# Mutating a minibinder against a bacterial phosphoglycolate phosphatase

The target was a phosphoglycolate phosphatase from Micromonosporaceae bacteria.

Target sequence: MVYDSQIAYSTIVFDFDGTLVDSAEIKKTAFMTALGAGVSVDPQECEKAYATHGTVNRTGLLALSFADIRGRPPEPAEHQALVDAYTAYFRRHMDEVVVFPGLPEFAARFADRRLMISSNAPRTEIVELCDKLSLSGYLSRIYGYPVSKEAALREILADYALDPAGLLYVGDRYEDGLVAEKVGVPFRRLDPGFHSTSASIVRSLGELADAIDRSAAGN

Starting minibinder: VRGLLEFVARVIREYGERAPLMGLDELERVVRRLDREVDEALERAEREVGEDEEERAALAAVKVIINFILQKLYTLVDEKAYERARRAQ

Computed backbone of the complex, before any changes:
Amino acid sequence: MVYDSQIAYSTIVFDFDGTLVDSAEIKKTAFMTALGAGVSVDPQECEKAYATHGTVNRTGLLALSFADIRGRPPEPAEHQALVDAYTAYFRRHMDEVVVFPGLPEFAARFADRRLMISSNAPRTEIVELCDKLSLSGYLSRIYGYPVSKEAALREILADYALDPAGLLYVGDRYEDGLVAEKVGVPFRRLDPGFHSTSASIVRSLGELADAIDRSAAGN
Amino acid sequence: VRGLLEFVARVIREYGERAPLMGLDELERVVRRLDREVDEALERAEREVGEDEEERAALAAVKVIINFILQKLYTLVDEKAYERARRAQ
């Protein structure tokens, strides 16, 4: 069956952190709190570790930062205590996570599309955040750890019998583009700090919406 | 697993010091190649390990190391892309 190009993307899948929500401050503070309580009282030492490892997941971030500061890997109990402290802080402060503007307007503009999340963050945290931030109503599915972004995208394609060209993945990092390429789906980078002239890079949900409309018109 | 560890050692040795010195286009070519080679090496390791618990634990540990290395390289690509965009304007 051949579908015409009237709908550019029937399904749009977003990364979460850095794309739909700004959790950077809360996550950094969770890290600083965990390290400050059990590893180093020197904030500059902790800041340097965060600058070096802050793009790694929480488990790796805490273990590598411990090793940088203490000169050895953490014992399993030490590592778990750091993860627990980070997680406890993050859960206590979930309602302080900033929602980037534009999702209600985006969802209204594309009411006939499926909107979903696929993130490396723990799925239970994403679901809880979406409930607390009143985002759940816009979303058809939420994927998170332990389901990888690649696995989630492949599952969506299979479940809805989609042509890969009909699924748009949106993320804020280079690696999101590599995931989309491996699966064979279109990718748009949503990155407000980027000054590129690339057509695949947008800086707001409003710009993303306009780009999607241009793709449908050009079909 | 031993072959996968040798691959990781080669990546660290060849690219650990050189990647920060590469231009964006070269770095992206290298990172894309490494990403594909990692996928292939992991598939091979998965087939070779089977259900041996010790071998599977070793494989899981190596996957963590590989993911760490790739994450640093992906971040470096983003940093260089941002710097190029800033210098252009």

Every structure and binding outcome here was predicted by computation, and nothing was measured.

Candidate 1. R36E+V77L was made on the starting design, the first parent (the best design so far). Binder R36 had no steady target contact, while V77 rested against target Y174. The pair was flagged for a possible large loss of predicted affinity. No reliable binding pose emerged. The longer leucine may have crowded Y174, though the charge reversal at position 36 could also have mattered.

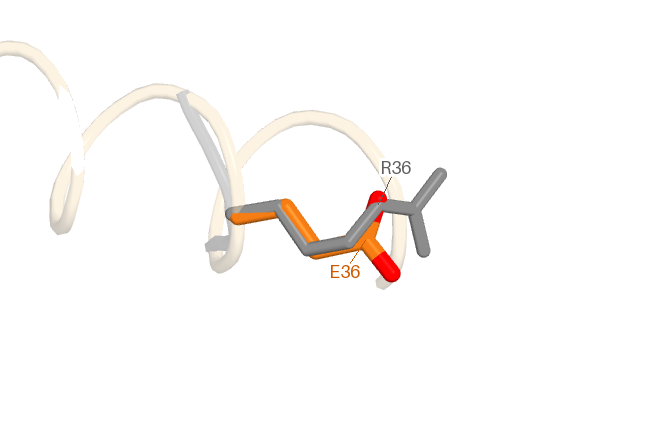
R36E overlaid on the parent's pose, with old side chains gray, new ones orange and target residues blue throughout, though none is close enough to appear here. Each close-up shows one of several predicted models, with close polar atoms joined by dashes; the text follows the consensus of the predictions, so the two can differ.

Candidate 2. Q71R+Y82L changed a glutamine that hydrogen-bonded to target E175 and a tyrosine that grazed target G193 and F194. It yielded a binder predicted to grip less firmly than the parent, with no dependable placement on the target. Arginine might seem a good partner for E175, but target R173 lay nearby and may have repelled it.

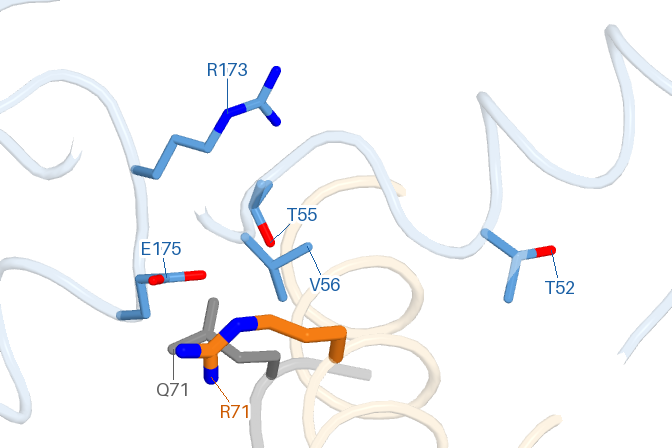
Q71R with target T52, T55, V56, R173 and E175.

Candidate 3. R32G+D78S replaced two charged residues. Binder R32 lay against target L178 and formed a salt bridge with E181, while binder D78 paired with target R189 and hydrogen-bonded to the Y174 backbone. With both mutations in place, predicted binding was much weaker than the parent's. The pose became uncertain, plausibly because neither replacement could form a salt bridge and glycine also tends to destabilize helices.

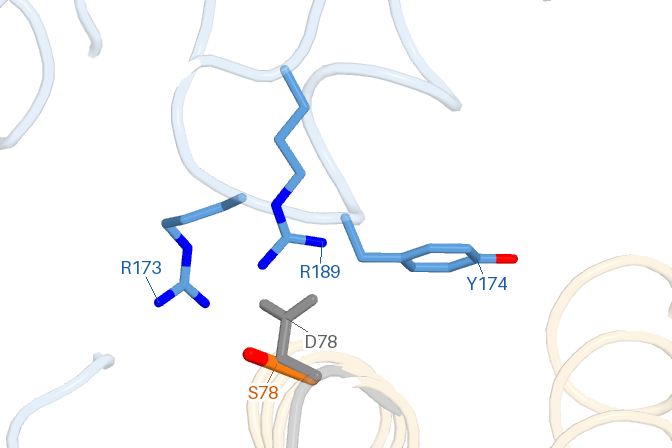
D78S overlaid on the parent's pose, with target R173, Y174 and R189.

Candidate 4. F68E+Y82R replaced two aromatics on helix 3, where F68 sat against target V56 and L64, and Y82 skimmed target G193 and F194. This variant's interface was predicted to bind better, and it became the parent. E68 hydrogen-bonded to target H53 and packed against H53 and V56. R82 formed a salt bridge with target D191 and leaned on F194, despite the like charge of nearby R189. Binder V64 also reached target L64, and binder K72 bonded to the target's T52 backbone. Both new side chains probably helped by combining polar pairing with packing, but neither was tested alone.

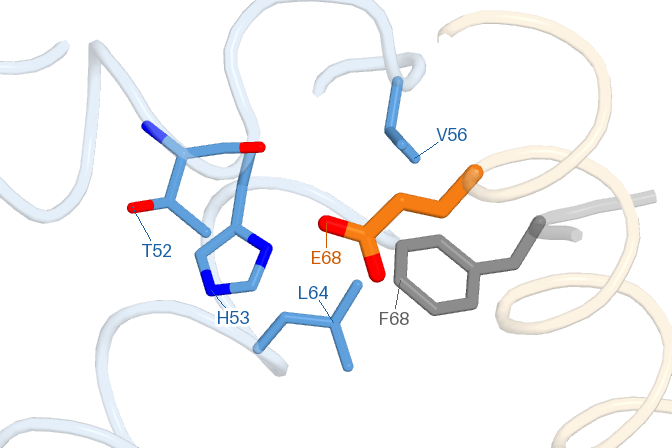
F68E with target T52, H53, V56 and L64.

Candidate 5. K72M+A85R altered the lysine bonded to the target's T52 backbone and an alanine nestled against target F194 and S196. The prediction flagged a possible steep drop in affinity, and the binder had no convincing pose. Methionine cannot donate lysine's hydrogen bond, and arginine may have been too large for the alanine's space.

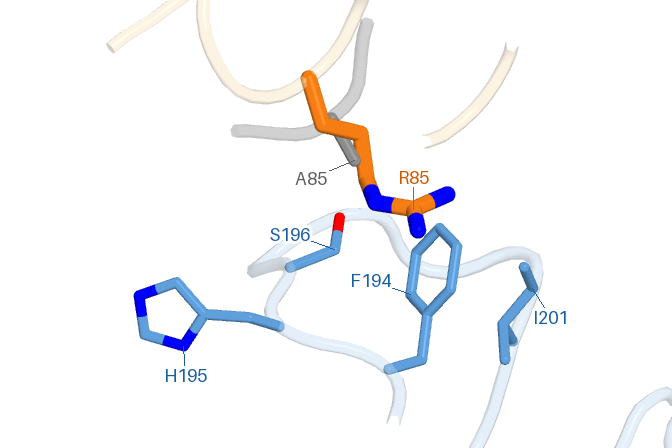
A85R overlaid on the parent's pose, with target F194, H195, S196 and I201.

Candidate 6. Y74F+V77D changed two binder residues that touched target Y174, with Y74 also contacting E175 and L178. The resulting binder was expected to hold the target far less firmly than the parent. Its position could not be modelled with confidence. Aspartate put a charge where valine had met an aromatic ring, a likely cost, although the missing tyrosine hydroxyl may have contributed.

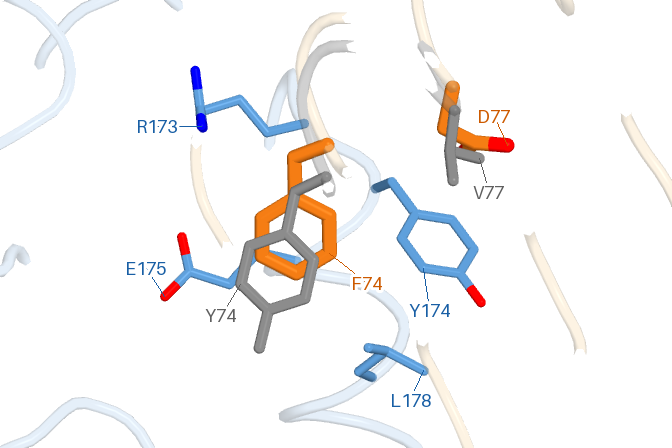
Y74F+V77D overlaid on the parent's pose, with target R173, Y174, E175 and L178.

Candidate 7. R32H+N67W replaced the arginine that engaged target L178 and E181, and an asparagine that only brushed target V56. With these in place, computed binding fell far below the parent's, and no trustworthy pose remained. Histidine is shorter than arginine and mostly neutral, so it would pair poorly with E181. The bulky tryptophan may not have fitted either.

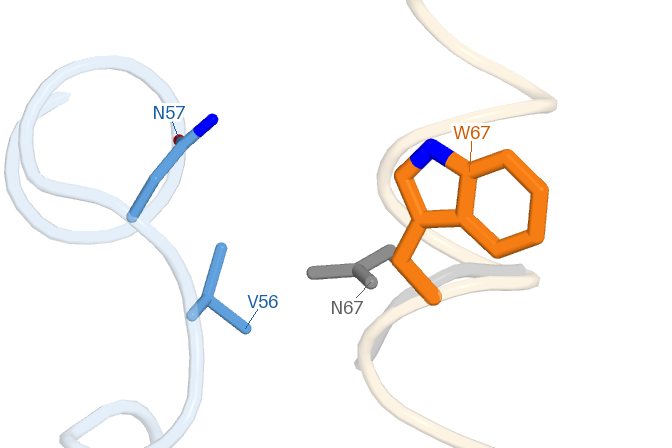
N67W overlaid on the parent's pose, with target V56 and N57.

Candidate 8. E68N+D78R changed two acids on helix 3. E68 contacted target H53 and V56, while D78 touched target Y174, bonded to its backbone and paired with R189. The variant's interface was predicted to bind much worse, with the pose unresolved. Arginine at position 78 would have faced the positive charges of target R173 and R189, and asparagine may have been too short to reach H53.

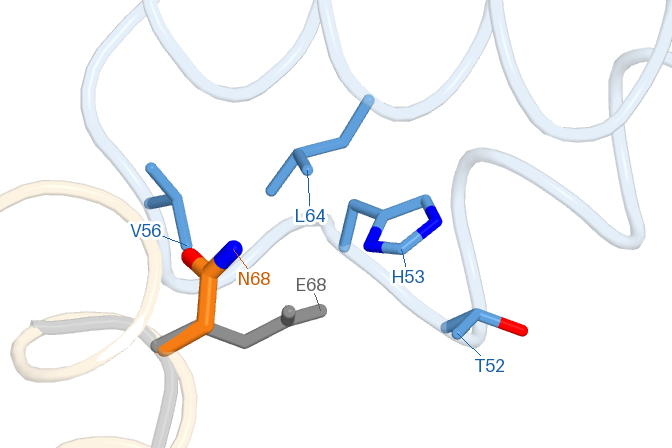
E68N overlaid on the parent's pose, with target T52, H53, V56 and L64.

Candidate 9. E28K+L42T lay on helix 2, where E28 rested on target Y174 and L42 had no lasting target contact. It was flagged for a possible gain in predicted affinity and became the parent. K28 kept the packing and added a backbone hydrogen bond with Y174, while T42 stayed out of the interface. Binder V31 now touched Y174, as binder Y74 and D78 stopped packing on it. Binder R32 settled against target E181, and binder Q71 gained a backbone hydrogen bond with target R173. Lysine may have encouraged a better seating around Y174, though an indirect effect of T42 remained possible.

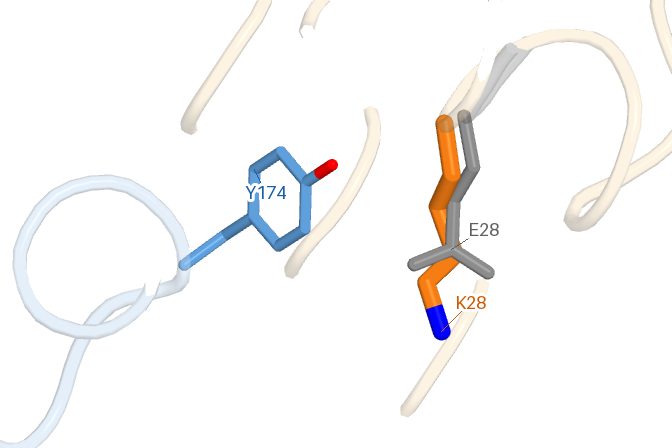
E28K with target Y174.

Candidate 10. Q71E+V77A altered the glutamine that now touched target T55 and hydrogen-bonded to R173 and E175, along with the valine on target Y174. This gave a binder with a far looser predicted grip than the parent and no credible pose. Glutamine can both donate and accept hydrogen bonds, whereas glutamate would probably repel E175. Alanine also offered Y174 less surface.

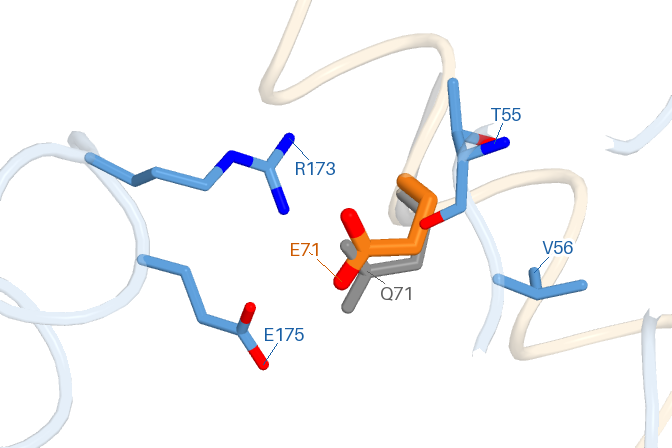
Q71E overlaid on the parent's pose, with target T55, V56, R173 and E175.

Candidate 11. V64T+R82H+A85F changed three residues on helix 3. Binder V64 touched target L64, R82 paired with target D191, and both R82 and A85 lay against target F194. With all three mutations in place, modelled binding was much weaker than the parent's. T64 touched target G60 and L64, H82 hydrogen-bonded to D191 and met G193 and F194, and F85 reached F194 and H195. However, the D191 salt bridge was gone, as were binder Q71's backbone bond with target R173 and binder D78's packing on it. The added packing apparently could not offset those losses.

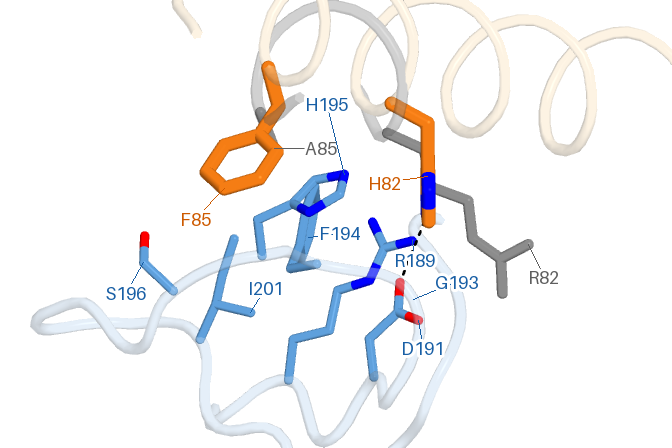
R82H+A85F among target residues including R189, D191, G193, F194 and H195.

Candidate 12. R82Q+A85H again replaced the arginine paired with target D191 and the alanine beside target F194. For this variant, the interface was computed to bind far worse, and no clear pose was found. As in candidate 11, position 82 lost its charge and position 85 grew, so either could have been responsible.

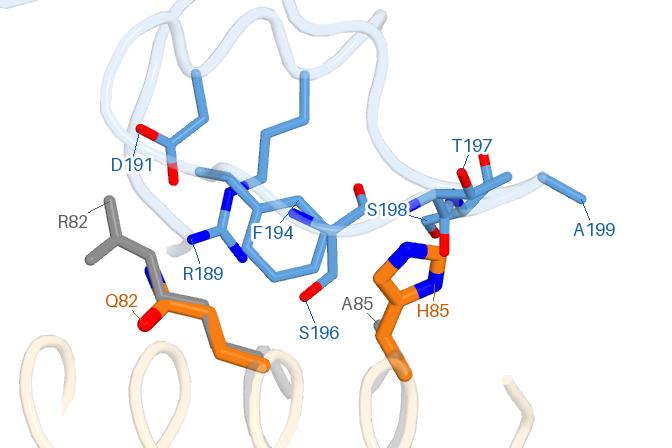
R82Q+A85H overlaid on the parent's pose, among target residues including R189, D191, F194 and S196.

Candidate 13. R32G+E68D+A85K touched three patches. Binder R32 met target L178 and E181, E68 met target H53, V56 and L64, and A85 met target F194. The flag was for a possible large loss of predicted affinity, and the binder's placement was unreliable. Aspartate kept the charge at position 68 but shortened its reach. The lost E181 salt bridge or the extra bulk at position 85 could equally explain the result.

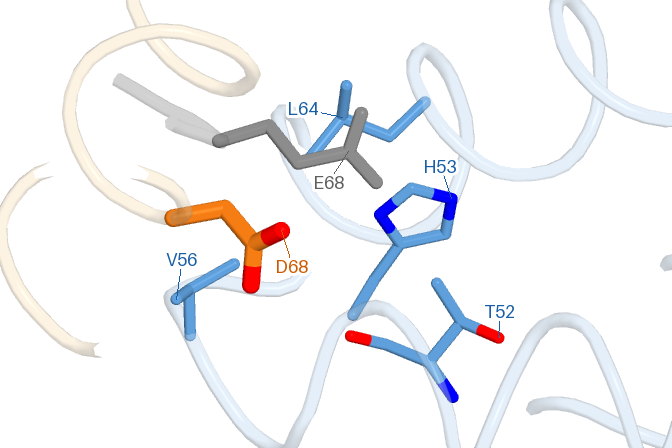
E68D with target T52, H53, V56 and L64.

Candidate 14. L5E+E17P+A57R changed two residues on helix 1 and one on helix 3, none in steady contact with the target. It yielded a binder predicted to grip more firmly than the parent, and all three mutations were carried forward. The new residues made no steady target contacts either, so the contacts did not explain the gain. An effect on the binder's own fold or charge was conceivable.

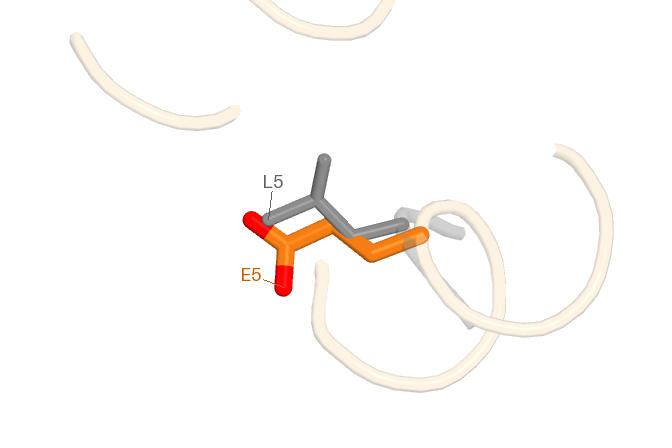
L5E, with no target residue close enough to be drawn.

Candidate 15. G23T+K28E+Q89R changed a loop glycine outside the interface, the lysine on target Y174, and the terminal glutamine bonded to the target's T197 backbone. With these in place, expected binding was far weaker than the parent's. T23 made no steady contact, E28 touched Y174 without the backbone hydrogen bond, and R89 traded the T197 bond for packing on target H195. Binder Y74 regained Y174, Q71 lost its backbone bond with target R173, and D78 switched its salt bridge from target R173 to R189. This partly undid the changes of candidate 9, supporting a role for K28 without isolating it.

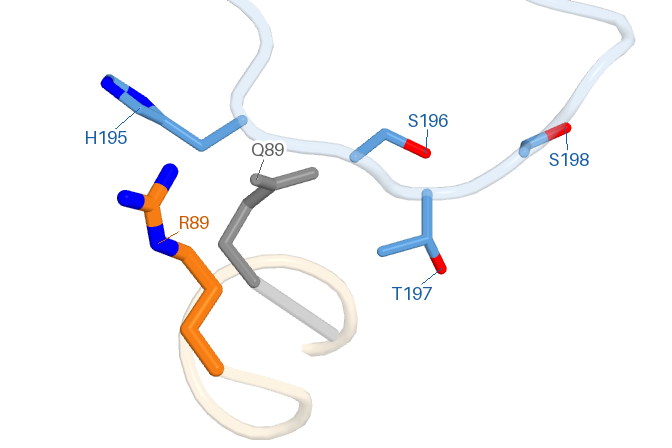
Q89R with target H195, S196, T197 and S198.

Candidate 16. V31M+V64T replaced the binder valines that touched target Y174 and L64, respectively. The variant's interface was predicted to bind much worse, and it lacked a well-defined pose. Methionine may have crowded Y174. Threonine had kept contact with target L64 in candidate 11, but its hydroxyl may have been a poor match for leucine in both cases.

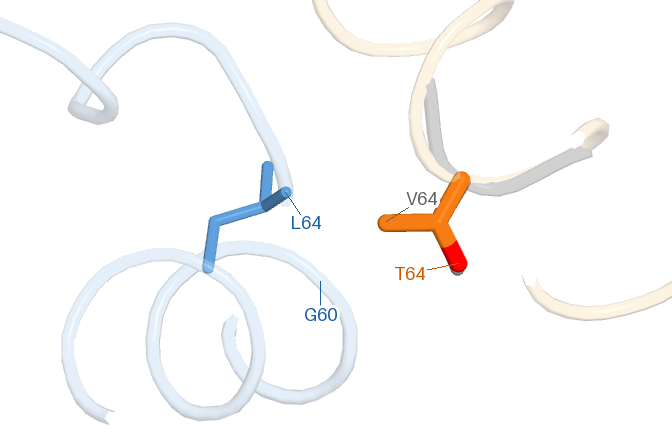
V64T overlaid on the parent's pose, with target G60 and L64.

Candidate 17. V31E+D39M+R82K changed the valine on target Y174 and the binder residues forming salt bridges with target K182 and D191. The prediction flagged a possible major loss of affinity, with no dependable pose. Glutamate brought charge to a nonpolar contact, and methionine could not pair with K182. Those likely costs left it unclear whether lysine could stand in for R82.

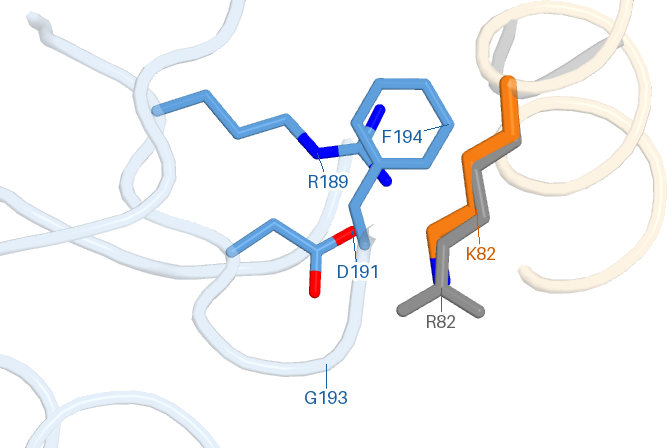
R82K overlaid on the parent's pose, with target R189, D191, G193 and F194.

Candidate 18. R32K+K72N replaced the arginine on target L178 and E181 and the lysine bonded to the target's T52 backbone. It produced a binder predicted to hold less firmly than the parent. K32 kept the L178 contact and the E181 salt bridge but no longer packed on E181, while N72 bonded to target T55 instead of T52. Binder D78 gained a salt bridge with target R189 but stopped packing on R173, and binder R86 left target F194. Keeping similar polar chemistry was apparently not enough when side-chain shape and reach changed.

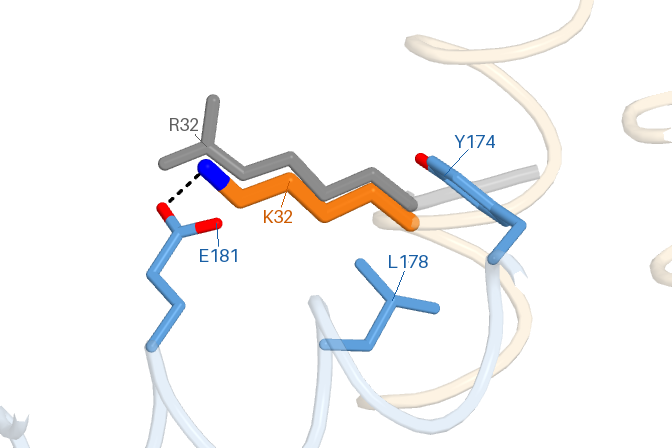
R32K with target Y174, L178 and E181.

The best design overall was candidate 14, carrying L5E+E17P+E28K+L42T+A57R+F68E+Y82R. It had a confidently modelled interface and was predicted to bind far better than the starting design.

Final minibinder: VRGLEEFVARVIREYGPRAPLMGLDELKRVVRRLDREVDEATERAEREVGEDEEERRALAAVKVIINEILQKLYTLVDEKARERARRAQ

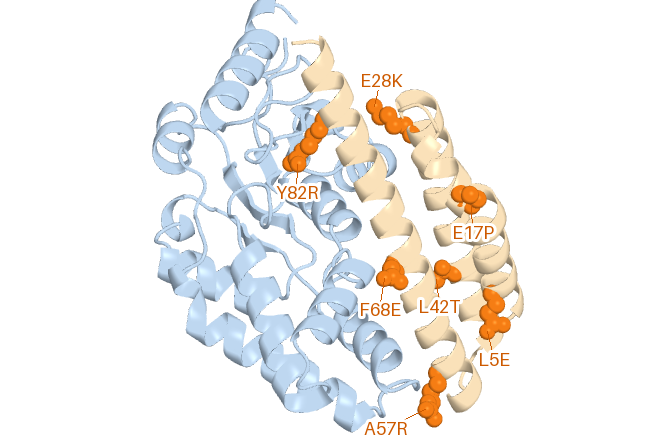
The final complex, with the target pale blue, the binder pale orange and side chains that differ from the start as orange spheres.

The predictions favored an interface carried by binder helices 2 and 3, though mutations always came in groups, so single-position preferences remain inferences. Around target Y174, they favored lysine at binder position 28 and compact, nonpolar valines at 31 and 77, with Y74 against target E175. The target's charges were best matched by binder R32 for E181, D35 and D39 for K182, D78 for R173 and R82 for D191. Neutral Q71 suited the spot between the oppositely charged target R173 and E175, and binder T75 also bonded to R173.

Toward one end of the site, the predictions favored binder E68 reaching target H53, K72 reaching the T52 backbone, and valine at 64 against the target's leucine. Toward the other, they favored a small residue at binder position 85 beside target F194, and Q89 bonded to the target's T197 backbone.

They disfavored designs that removed the salt bridges from binder positions 32, 39, 78 or 82, put a charge at 31, 71 or 77, shortened 68 or 72, or added bulk at 85. Positions away from the interface also deserve testing, since one predicted gain came entirely from there.